Interviewer: The target is the CRISPR-associated protein Cas2 from Bacillaceae: MEKLKSYLISYDLIGPNRDYDSVTEKIKSYGTWARPLESVWIIKSDDSATTIRDNVFSVMDSNDKLIVTGLTGEAAWQNLSPKLSEWLKENL

The starting nanobody, numbered sequentially along its chain, is: QVQLVESGGALVQPGGSLRLSCAASGFTISGYSARWYRQAPGKEREWVAGMNGLYGELSYEDSVKGRFTISRDDARNTVYLQMNSLKPEDTAVYYCNVQRRYSYWGQGTQVTVSS

Backbone model:
């Protein structure tokens, strides 16, 4: 049993492949994920930010942009679905 | 006390089917993400299938797509993995994982696919 950390993942695909499907599949493999915005994800993981970055970047082009940052739990949002809002309250 | 117990592992012939169960006790799995992993001897544990707890979306590793199906029965507090068209390379210990704020693992169940 391990307490999971919360991470935000966001990216810009710039290179010629722009393989959004591969990036999406890699992030979804973490199991506990939410997608509040088109290129913004929140996941729960016991991996480090560095490990998550390396894993996600492995399917990206060398000039793509990626950030992975830990979340402290304080958050606010507007116009997200009720289901996602409840998830955020429970998981952040 | 929180517990996950896998069952259903067996010796089967290639082309056969098995259904693995992962029964949870001490908490309710509704709203949790569920995942199955497997580990063959001498190999790292690998992800096989997942169900997202928020959206309910199913996902599968490429080598099992079309053959394996993850599902969850909230009334029975149990996660399943239906495995069809089994191949020798599916031989492994299969582990159930459920997660939300915490991650819980079962002890594993052995699946052996051999003629």
């Amino acid at each position: 049993m391990e307490k999971l950390k919360s991470y935000l993942i966001s990216y810009d695909l710039i290179g010629p492949n722009r393989d959004y499907d591969s990036v999406t599949e890699k992030i979804k493999s973490y199991g506990t994920w939410a997608r509040p915005l088109e290129s913004v994800w929140i996941i729960k993981s016991d991996d480090s930010a560095t490990t998550i970055r390396d894993n996600v970047f492995s399917v990206m082009d060398s000039n793509d942009k990626l950030i992975v940052t830990g979340l402290t739990g304080e958050a606010a949002w507007q116009n997200l679905s009720p289901k996602l809002s409840e998830w955020l309250k429970e998981n952040l | 006390q929180v517990q996950l117990v896998e069952s259903g592992g067996a010796l089967v012939q290639p082309g056969g089917s098995l259904r693995l169960s992962c029964a949870a006790s001490g908490f309710t799995i509704s709203g949790y993400s569920a995942r199955w992993y497997r580990q063959a001897p001498g190999k790292e544990r690998e992800w096989v299938a997942g169900m997202n707890g928020l959206y309910g979306e199913l996902s599968y590793e490429d080598s099992v797509k079309g053959r394996f199906t993850i599902s969850r029965d909230d009334a029975r507090n149990t996660v399943y993995l239906q495995m069809n068209s089994l191949k020798p390379e599916d031989t492994a210990v299969y582990y159930c994982n459920v997660q939300r704020r915490y991650s819980y693992w079962g002890q594993g169940t052995q699946v052996t696919v051999s003629s």

Designer: The structures and effects on binding are a model's plausible guesses, computed rather than measured.

Interviewer: Round one swaps the binder's Ser33 to Gly, Leu54 to Phe and Ser103 to Tyr. What happens?

Designer: Ser33 in CDR1 hydrogen-bonds to target Gly31 and Thr32. Leu54 in CDR2 lies against target Ala34, Lys83, Leu84 and Trp87, and Ser103 in CDR3 pairs backbones with target Glu2. The predicted effect is strongly negative, with no reliable placement of the binder. Losing serine 33's hydroxyl could matter, as could the added rings.

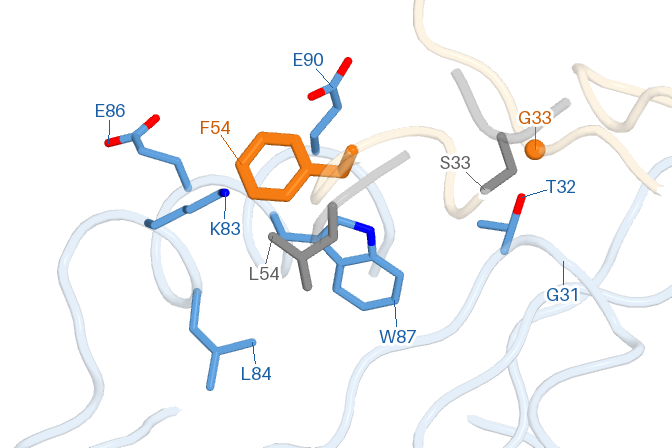
Leu54 to Phe and Ser33 to Gly near target Gly31, Thr32 and Trp87, with old side chains gray, new ones orange and target residues blue. Throughout, dashed lines are the polar contacts of just the one model drawn; some don't hold up in repeat predictions, and the text doesn't count them.

Interviewer: What about Leu54 to His with Tyr104 to Phe?

Designer: Leu54 has that largely hydrophobic seat, and Tyr104 in CDR3 touches target Met1. The pair is predicted to boost binding greatly and becomes the working design. His54 hydrogen-bonds to the target's Lys83 backbone and contacts Glu86 and Trp87, while Phe104 stays on Met1. A polar ring may suit this mix of charged and aromatic neighbors, though neither swap is isolated.

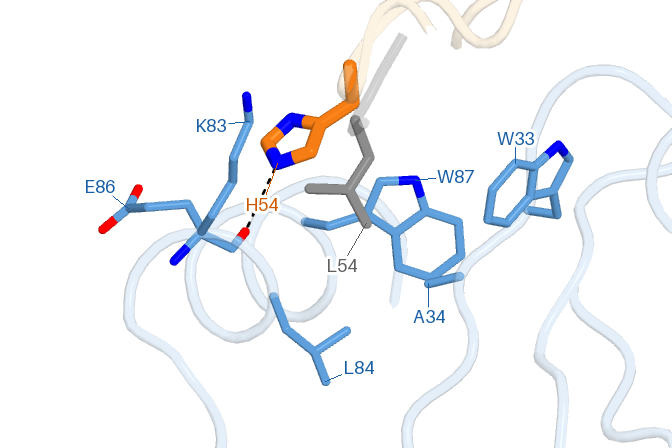
Leu54 to His beside target Lys83, Glu86 and Trp87.

Interviewer: And the binder's Arg100 to Lys?

Designer: Arg100 in CDR3 forms a salt bridge with target Glu90. Predicted binding is essentially unchanged, so arginine stays. Lysine makes the same bridge, which probably explains the tie.

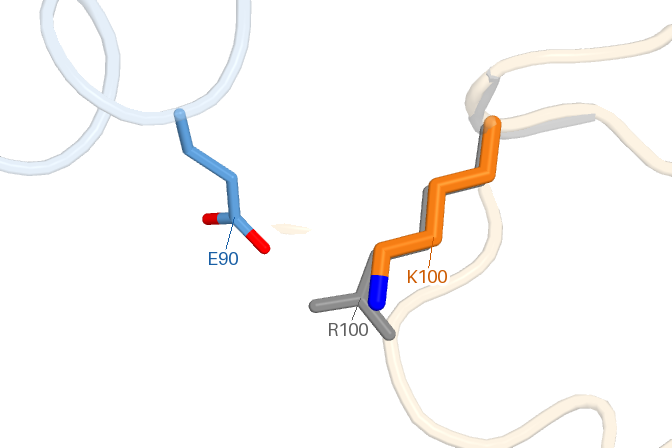
Arg100 to Lys beside target Glu90.

Interviewer: Round four combines Tyr55 to Phe, Arg100 to Lys and Arg101 to Asp.

Designer: Tyr55 in CDR2 touches target Ala34 and Lys83, and Arg100 bridges to Glu90. Arg101 pairs backbones with target Leu4 but sits near the like-charged Lys3. The combination is computed to be favorable, and all three enter the working design. Phe55 additionally reaches target Leu84 and Trp87, Asp101 keeps the backbone bond without the charge conflict, and Lys100 leaves Glu90. Since Lys100 alone was neutral, better hydrophobic contact or relieved repulsion is the likelier cause.

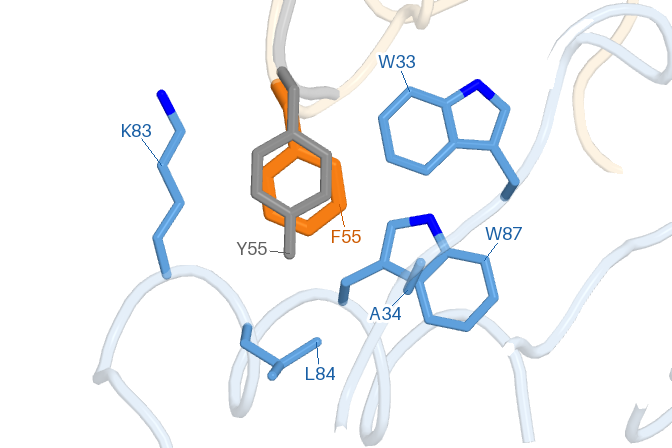
Tyr55 to Phe among target Ala34, Lys83, Leu84 and Trp87.

Interviewer: How do His54 to Leu, Tyr102 to Phe and Phe104 to Tyr fare?

Designer: His54 bonds to the target's Lys83 backbone, Tyr102 in CDR3 covers target Met1, Glu2 and Lys3, and Phe104 touches Met1. The set is predicted to impair binding and is dropped. Both aromatics keep their partners, while Leu54 keeps its neighbors but loses the hydrogen bond, a possible cause.

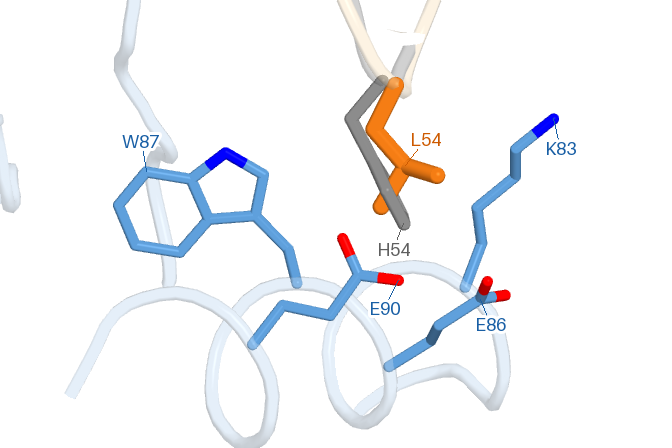
His54 to Leu near target Lys83, Glu86 and Trp87.

Interviewer: Next come Ser33 to Gln, Phe55 to Trp and Asp101 to Glu.

Designer: Ser33 bonds to target Gly31 and Thr32, Phe55 occupies the patch around Leu84 and Trp87, and Asp101 meets Lys3 and Leu4. This is computed to be highly unfavorable, and no dependable complex emerges. Every replacement is larger, so crowding is plausible, but I cannot say where.

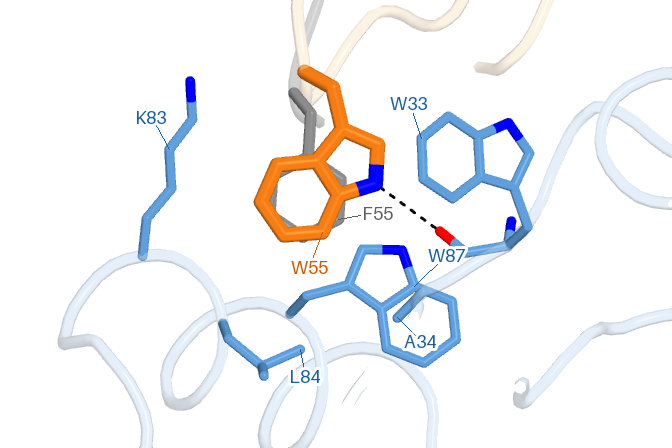
Phe55 to Trp near target Ala34, Leu84 and Trp87.

Interviewer: What does the binder's Ser59 to Tyr do alone?

Designer: Ser59 in CDR2 rests against target Lys28. The swap is predicted to diminish binding. Tyrosine adds hydrogen bonds to target Trp33 and the Lys28 backbone, and other contacts appear, but the binder's Ser33 loses its bond to Thr32. The ring may nudge the binder off a better fit, so extra contacts need not mean progress.

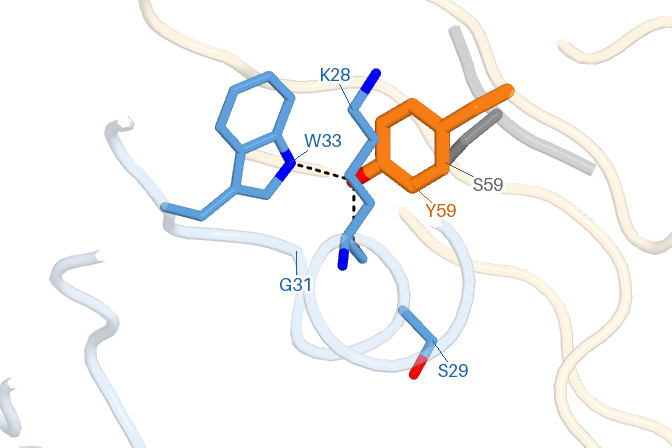
Ser59 to Tyr beside target Lys28 and Trp33.

Interviewer: Round eight is just Phe104 to Tyr.

Designer: Phe104 leans on target Met1. The predicted effect is positive, and tyrosine returns to the working design. It touches the same residue, so the direct contact explains little, though the binder's Ser33 and Gln99 engage target Thr32 more fully. In hindsight, His54 probably drove the gain in round two, and Tyr104 probably did not cause the loss in round five.

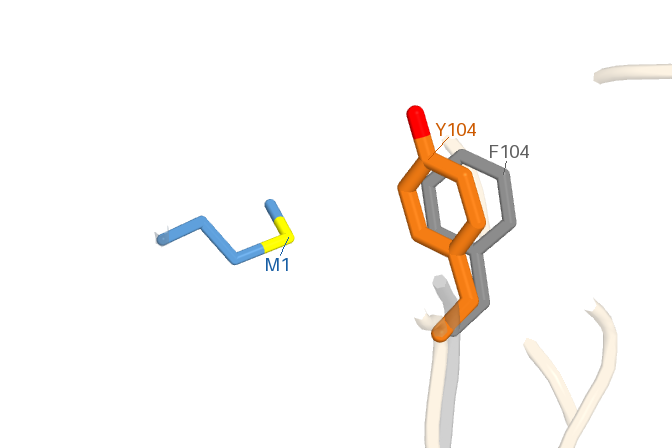
Phe104 to Tyr against target Met1.

Interviewer: What of His54 to Leu, Phe55 to Glu and Tyr102 to Phe?

Designer: His54 and Phe55 share the target surface around Lys83 and Trp87, and Tyr102 covers the target's N-terminus. Together the swaps are predicted to impair binding severely. Leu54 now reaches Ala34 and Leu84, and Phe102 keeps its partners, but Glu55 only grazes Lys83. A carboxylate likely suits that greasy patch poorly, although the other swaps may share the blame.

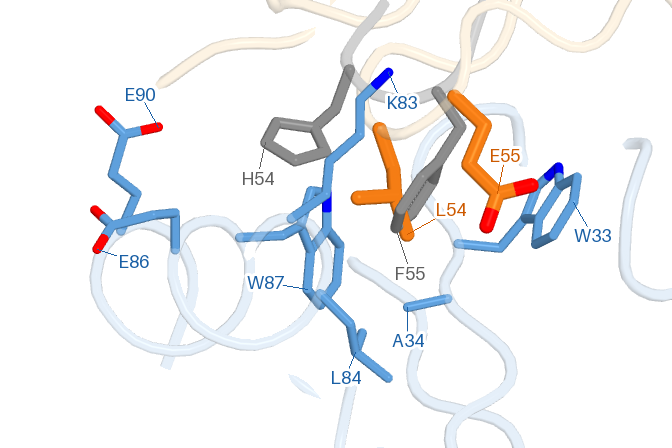
His54 to Leu and Phe55 to Glu near target Lys83, Leu84 and Trp87.

Interviewer: And the binder's Arg35 to Val with Ser59 to Asp?

Designer: Arg35 in CDR1 hydrogen-bonds to the target's Ser29 backbone and lies along Tyr30 and Gly31, while Ser59 touches Lys28. The pair is computed to be unfavorable. Asp59 gains a salt bridge with Lys28, but Val35 hardly reaches the target. Losing arginine's length and hydrogen bond may outweigh the new charge pair.

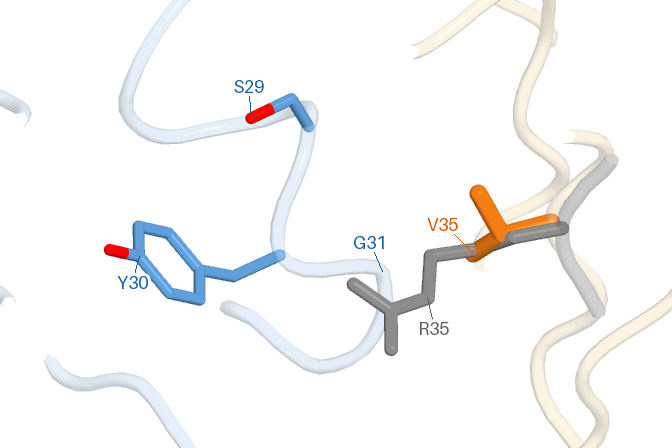
Arg35 to Val near target Ser29, Tyr30 and Gly31.

Interviewer: Round eleven pairs Asn52 to Gln with Ser103 to Arg.

Designer: Asn52 in CDR2 rests on target Trp33 and bonds to its backbone. Ser103 by now only brushes target Leu4 and Asp46. The predicted effect is very negative, and the binder's position becomes uncertain. Glutamine may overshoot the backbone bond, or arginine may not fit.

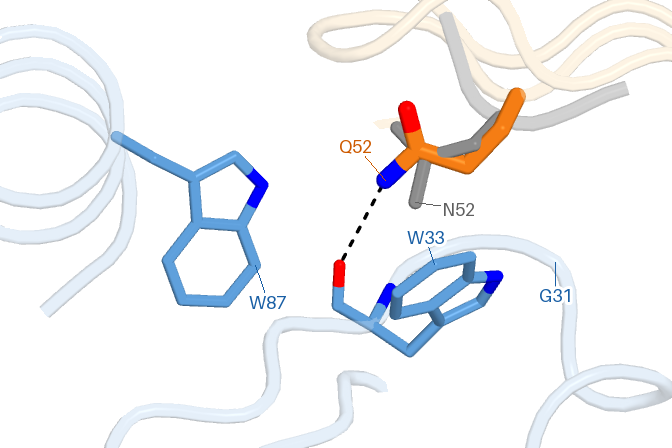
Asn52 to Gln near target Gly31, Trp33 and Trp87.

Interviewer: Suppose the swaps are His54 to Leu, Phe55 to Tyr and Tyr102 to Phe.

Designer: Again, His54 bonds to target Lys83, Phe55 reaches Leu84 and Trp87, and Tyr102 covers Met1 through Lys3. This is predicted to diminish binding sharply. Leu54 takes over the hydrophobic patch, while Tyr55 turns toward target Trp33 and bonds to the backbone of the target's Arg35. Phe102 keeps its contacts. His54 with Phe55 seems the better arrangement, but Leu54 has only been reintroduced alongside Phe102, so their costs are entangled.

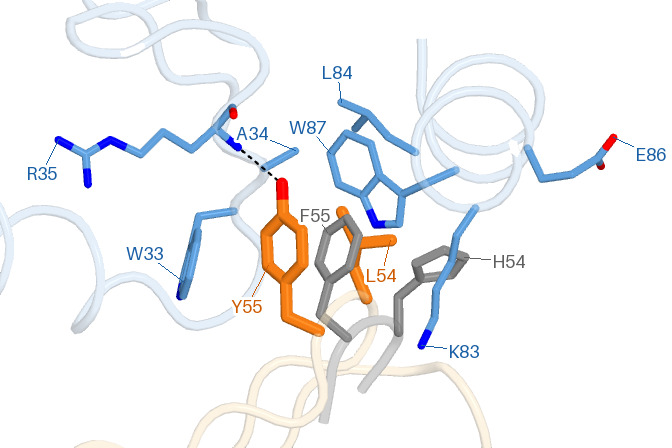
His54 to Leu and Phe55 to Tyr near target Trp33, Arg35, Lys83 and Trp87.

Interviewer: How about Ser33 to Pro, Gln99 to Asp and Tyr104 to Asn?

Designer: Ser33 and CDR3's Gln99 both bond to target Thr32. Gln99 also bonds to the Tyr30 backbone and touches Leu4, and Tyr104 sits on Met1. The set is computed to be deeply unfavorable, leaving no trustworthy binding mode. Proline and aspartate side chains cannot ordinarily donate hydrogen bonds, so that network may unravel.

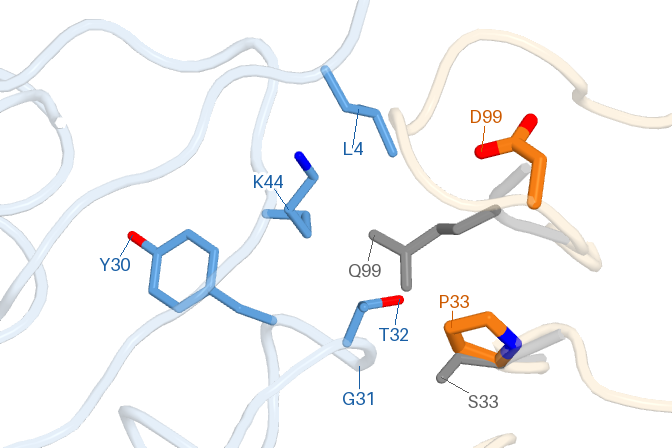
Gln99 to Asp and Ser33 to Pro, laid onto the earlier pose, near target Tyr30, Gly31 and Thr32.

Interviewer: Then Ser33 to Thr, Phe55 to Gly and Ser103 to Asp?

Designer: Ser33 sits close against target Gly31 and Thr32, Phe55 fills the hydrophobic patch, and Ser103 is near target Asp46. These are predicted to impair binding greatly, and the model cannot settle on a complex. Glycine removes the ring, aspartate may repel Asp46, and threonine's methyl may crowd its site. Any of them could be responsible.

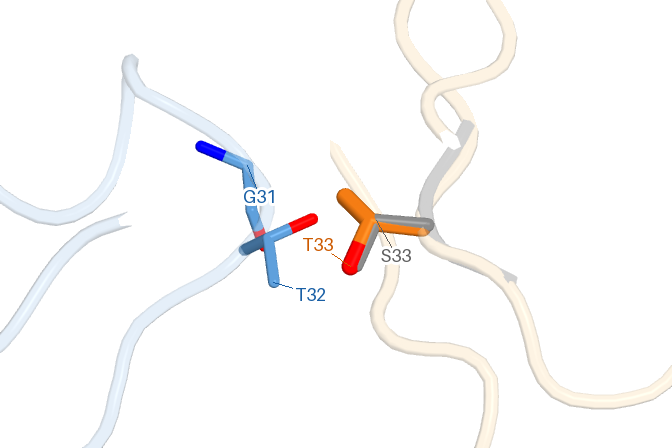
Ser33 to Thr, laid onto the earlier pose, beside target Gly31 and Thr32.

Interviewer: Round fifteen is the binder's Arg35 to Lys alone.

Designer: Arg35 bonds to the target's Ser29 backbone and lies across Tyr30 and Gly31. The predicted effect is negative. Lysine keeps those neighbors but bonds to the Tyr30 backbone instead. Charge alone seems insufficient, and arginine's reach and flat guanidinium may matter, which fits the valine result too.

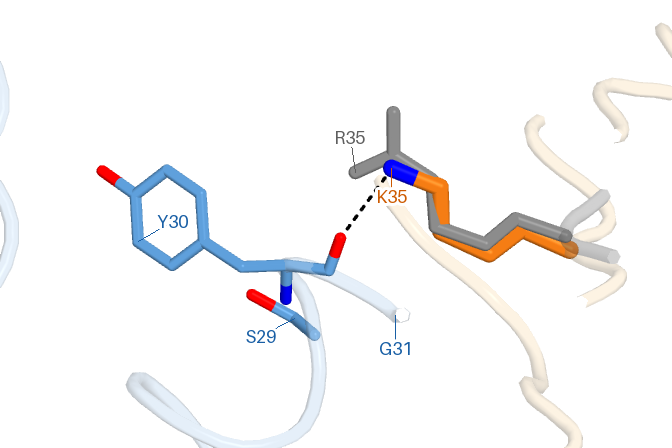
Arg35 to Lys near target Ser29, Tyr30 and Gly31.

Interviewer: What happens with Glu57 to Trp, Ser59 to Gln and Gln99 to Tyr?

Designer: Glu57 in CDR2 forms a salt bridge with target Lys28 and touches Trp33. Ser59 also meets Lys28, and Gln99 bonds to Tyr30 and Thr32. The trio is computed to be very unfavorable, with no credible docked structure. It removes an acid and a well-connected amide while adding bulk, probably more than this surface accommodates.

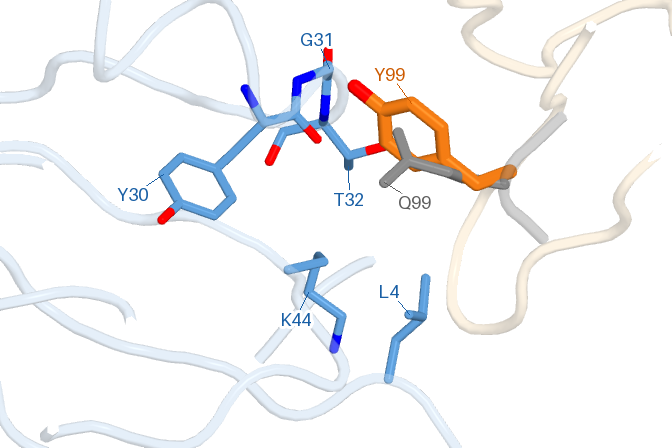
Gln99 to Tyr, laid onto the earlier pose, near target Leu4, Tyr30 and Thr32.

Interviewer: And Tyr102 to Trp, Ser103 to Ile and Tyr104 to Asn?

Designer: These CDR3 residues line the target's N-terminus, with both tyrosines on Met1 and Ser103 skimming Leu4. The swaps are predicted to diminish binding heavily. Trp102 keeps its partners, and Ile103 gains contact with Leu4 and a backbone bond to Glu2, but Asn104 nearly loses Met1. The missing ring is a reasonable suspect, though it is not isolated.

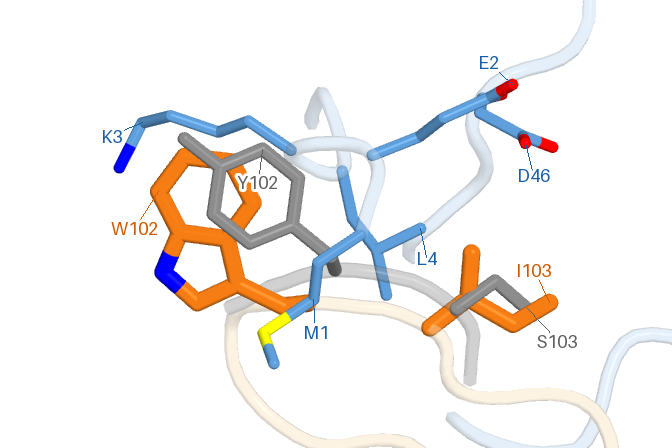
Tyr102 to Trp and Ser103 to Ile along target Met1, Glu2, Lys3 and Leu4.

Interviewer: What about the binder's Arg35 to Asn, Met51 to Glu and Glu57 to Lys?

Designer: Arg35 bonds to target Ser29, Met51 in CDR2 grazes Gly31, and Glu57 pairs with Lys28. The predicted effect is strongly negative. The binder shifts, with Asn35 and Glu51 near target Ser62, and Lys57 bridging to target Asp61. Lysine would face a like charge at Lys28, which, with the loss of arginine, may dislodge the original pose.

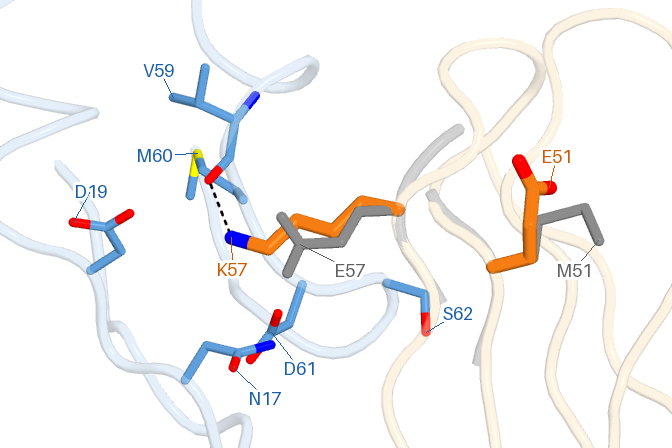
Glu57 to Lys and Met51 to Glu, with the old binder laid onto the new pose, near target Asn17, Asp61 and Ser62.

Interviewer: Which design comes out best overall?

Designer: The working design from round eight, carrying Leu54 to His, Tyr55 to Phe, Arg100 to Lys and Arg101 to Asp. It is predicted to bind far better than the start, with a confidently modelled interface: QVQLVESGGALVQPGGSLRLSCAASGFTISGYSARWYRQAPGKEREWVAGMNGHFGELSYEDSVKGRFTISRDDARNTVYLQMNSLKPEDTAVYYCNVQKDYSYWGQGTQVTVSS

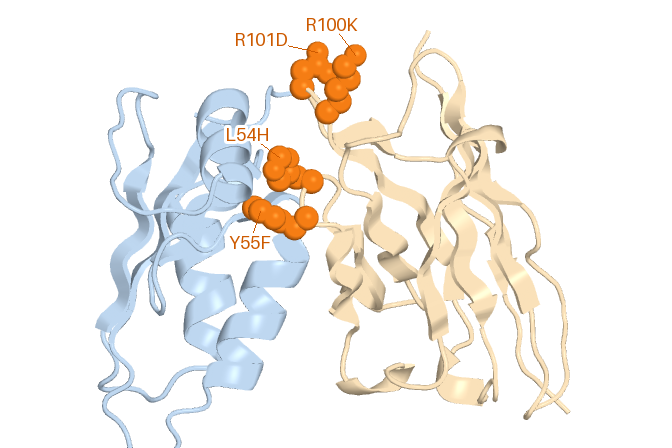
The whole final complex, with the target pale blue, the binder pale orange and side chains that differ from the start as orange spheres.

Interviewer: So what does this target want from a binder?

Designer: The predictions favor a polar ring at binder position 54, histidine, beside target Lys83, Glu86 and Trp87. Next to it they favor a hydrophobic ring, Phe55, on Ala34, Leu84 and Trp87.

Along the target's Ser29 to Trp33, they favor hydrogen-bonding side chains of the right length: small Ser33, long Arg35, and the amides Asn52 and Gln99. Of these, only Arg35 was changed alone. Target Lys28 is served by acidic Glu57 and small Ser59. At the target's N-terminus, the preferred design has Asp101 near Lys3 and tyrosines at 102 and 104, while the salt bridge from position 100 to Glu90 appears dispensable.

The predictions argue against bulk at 59, shortening 35 and trading Tyr104 for phenylalanine. More tentatively, since those swaps came in groups, avoid replacing Ser33, stripping the rings from 55 or 104, and putting positive charge opposite target Lys3 or Lys28.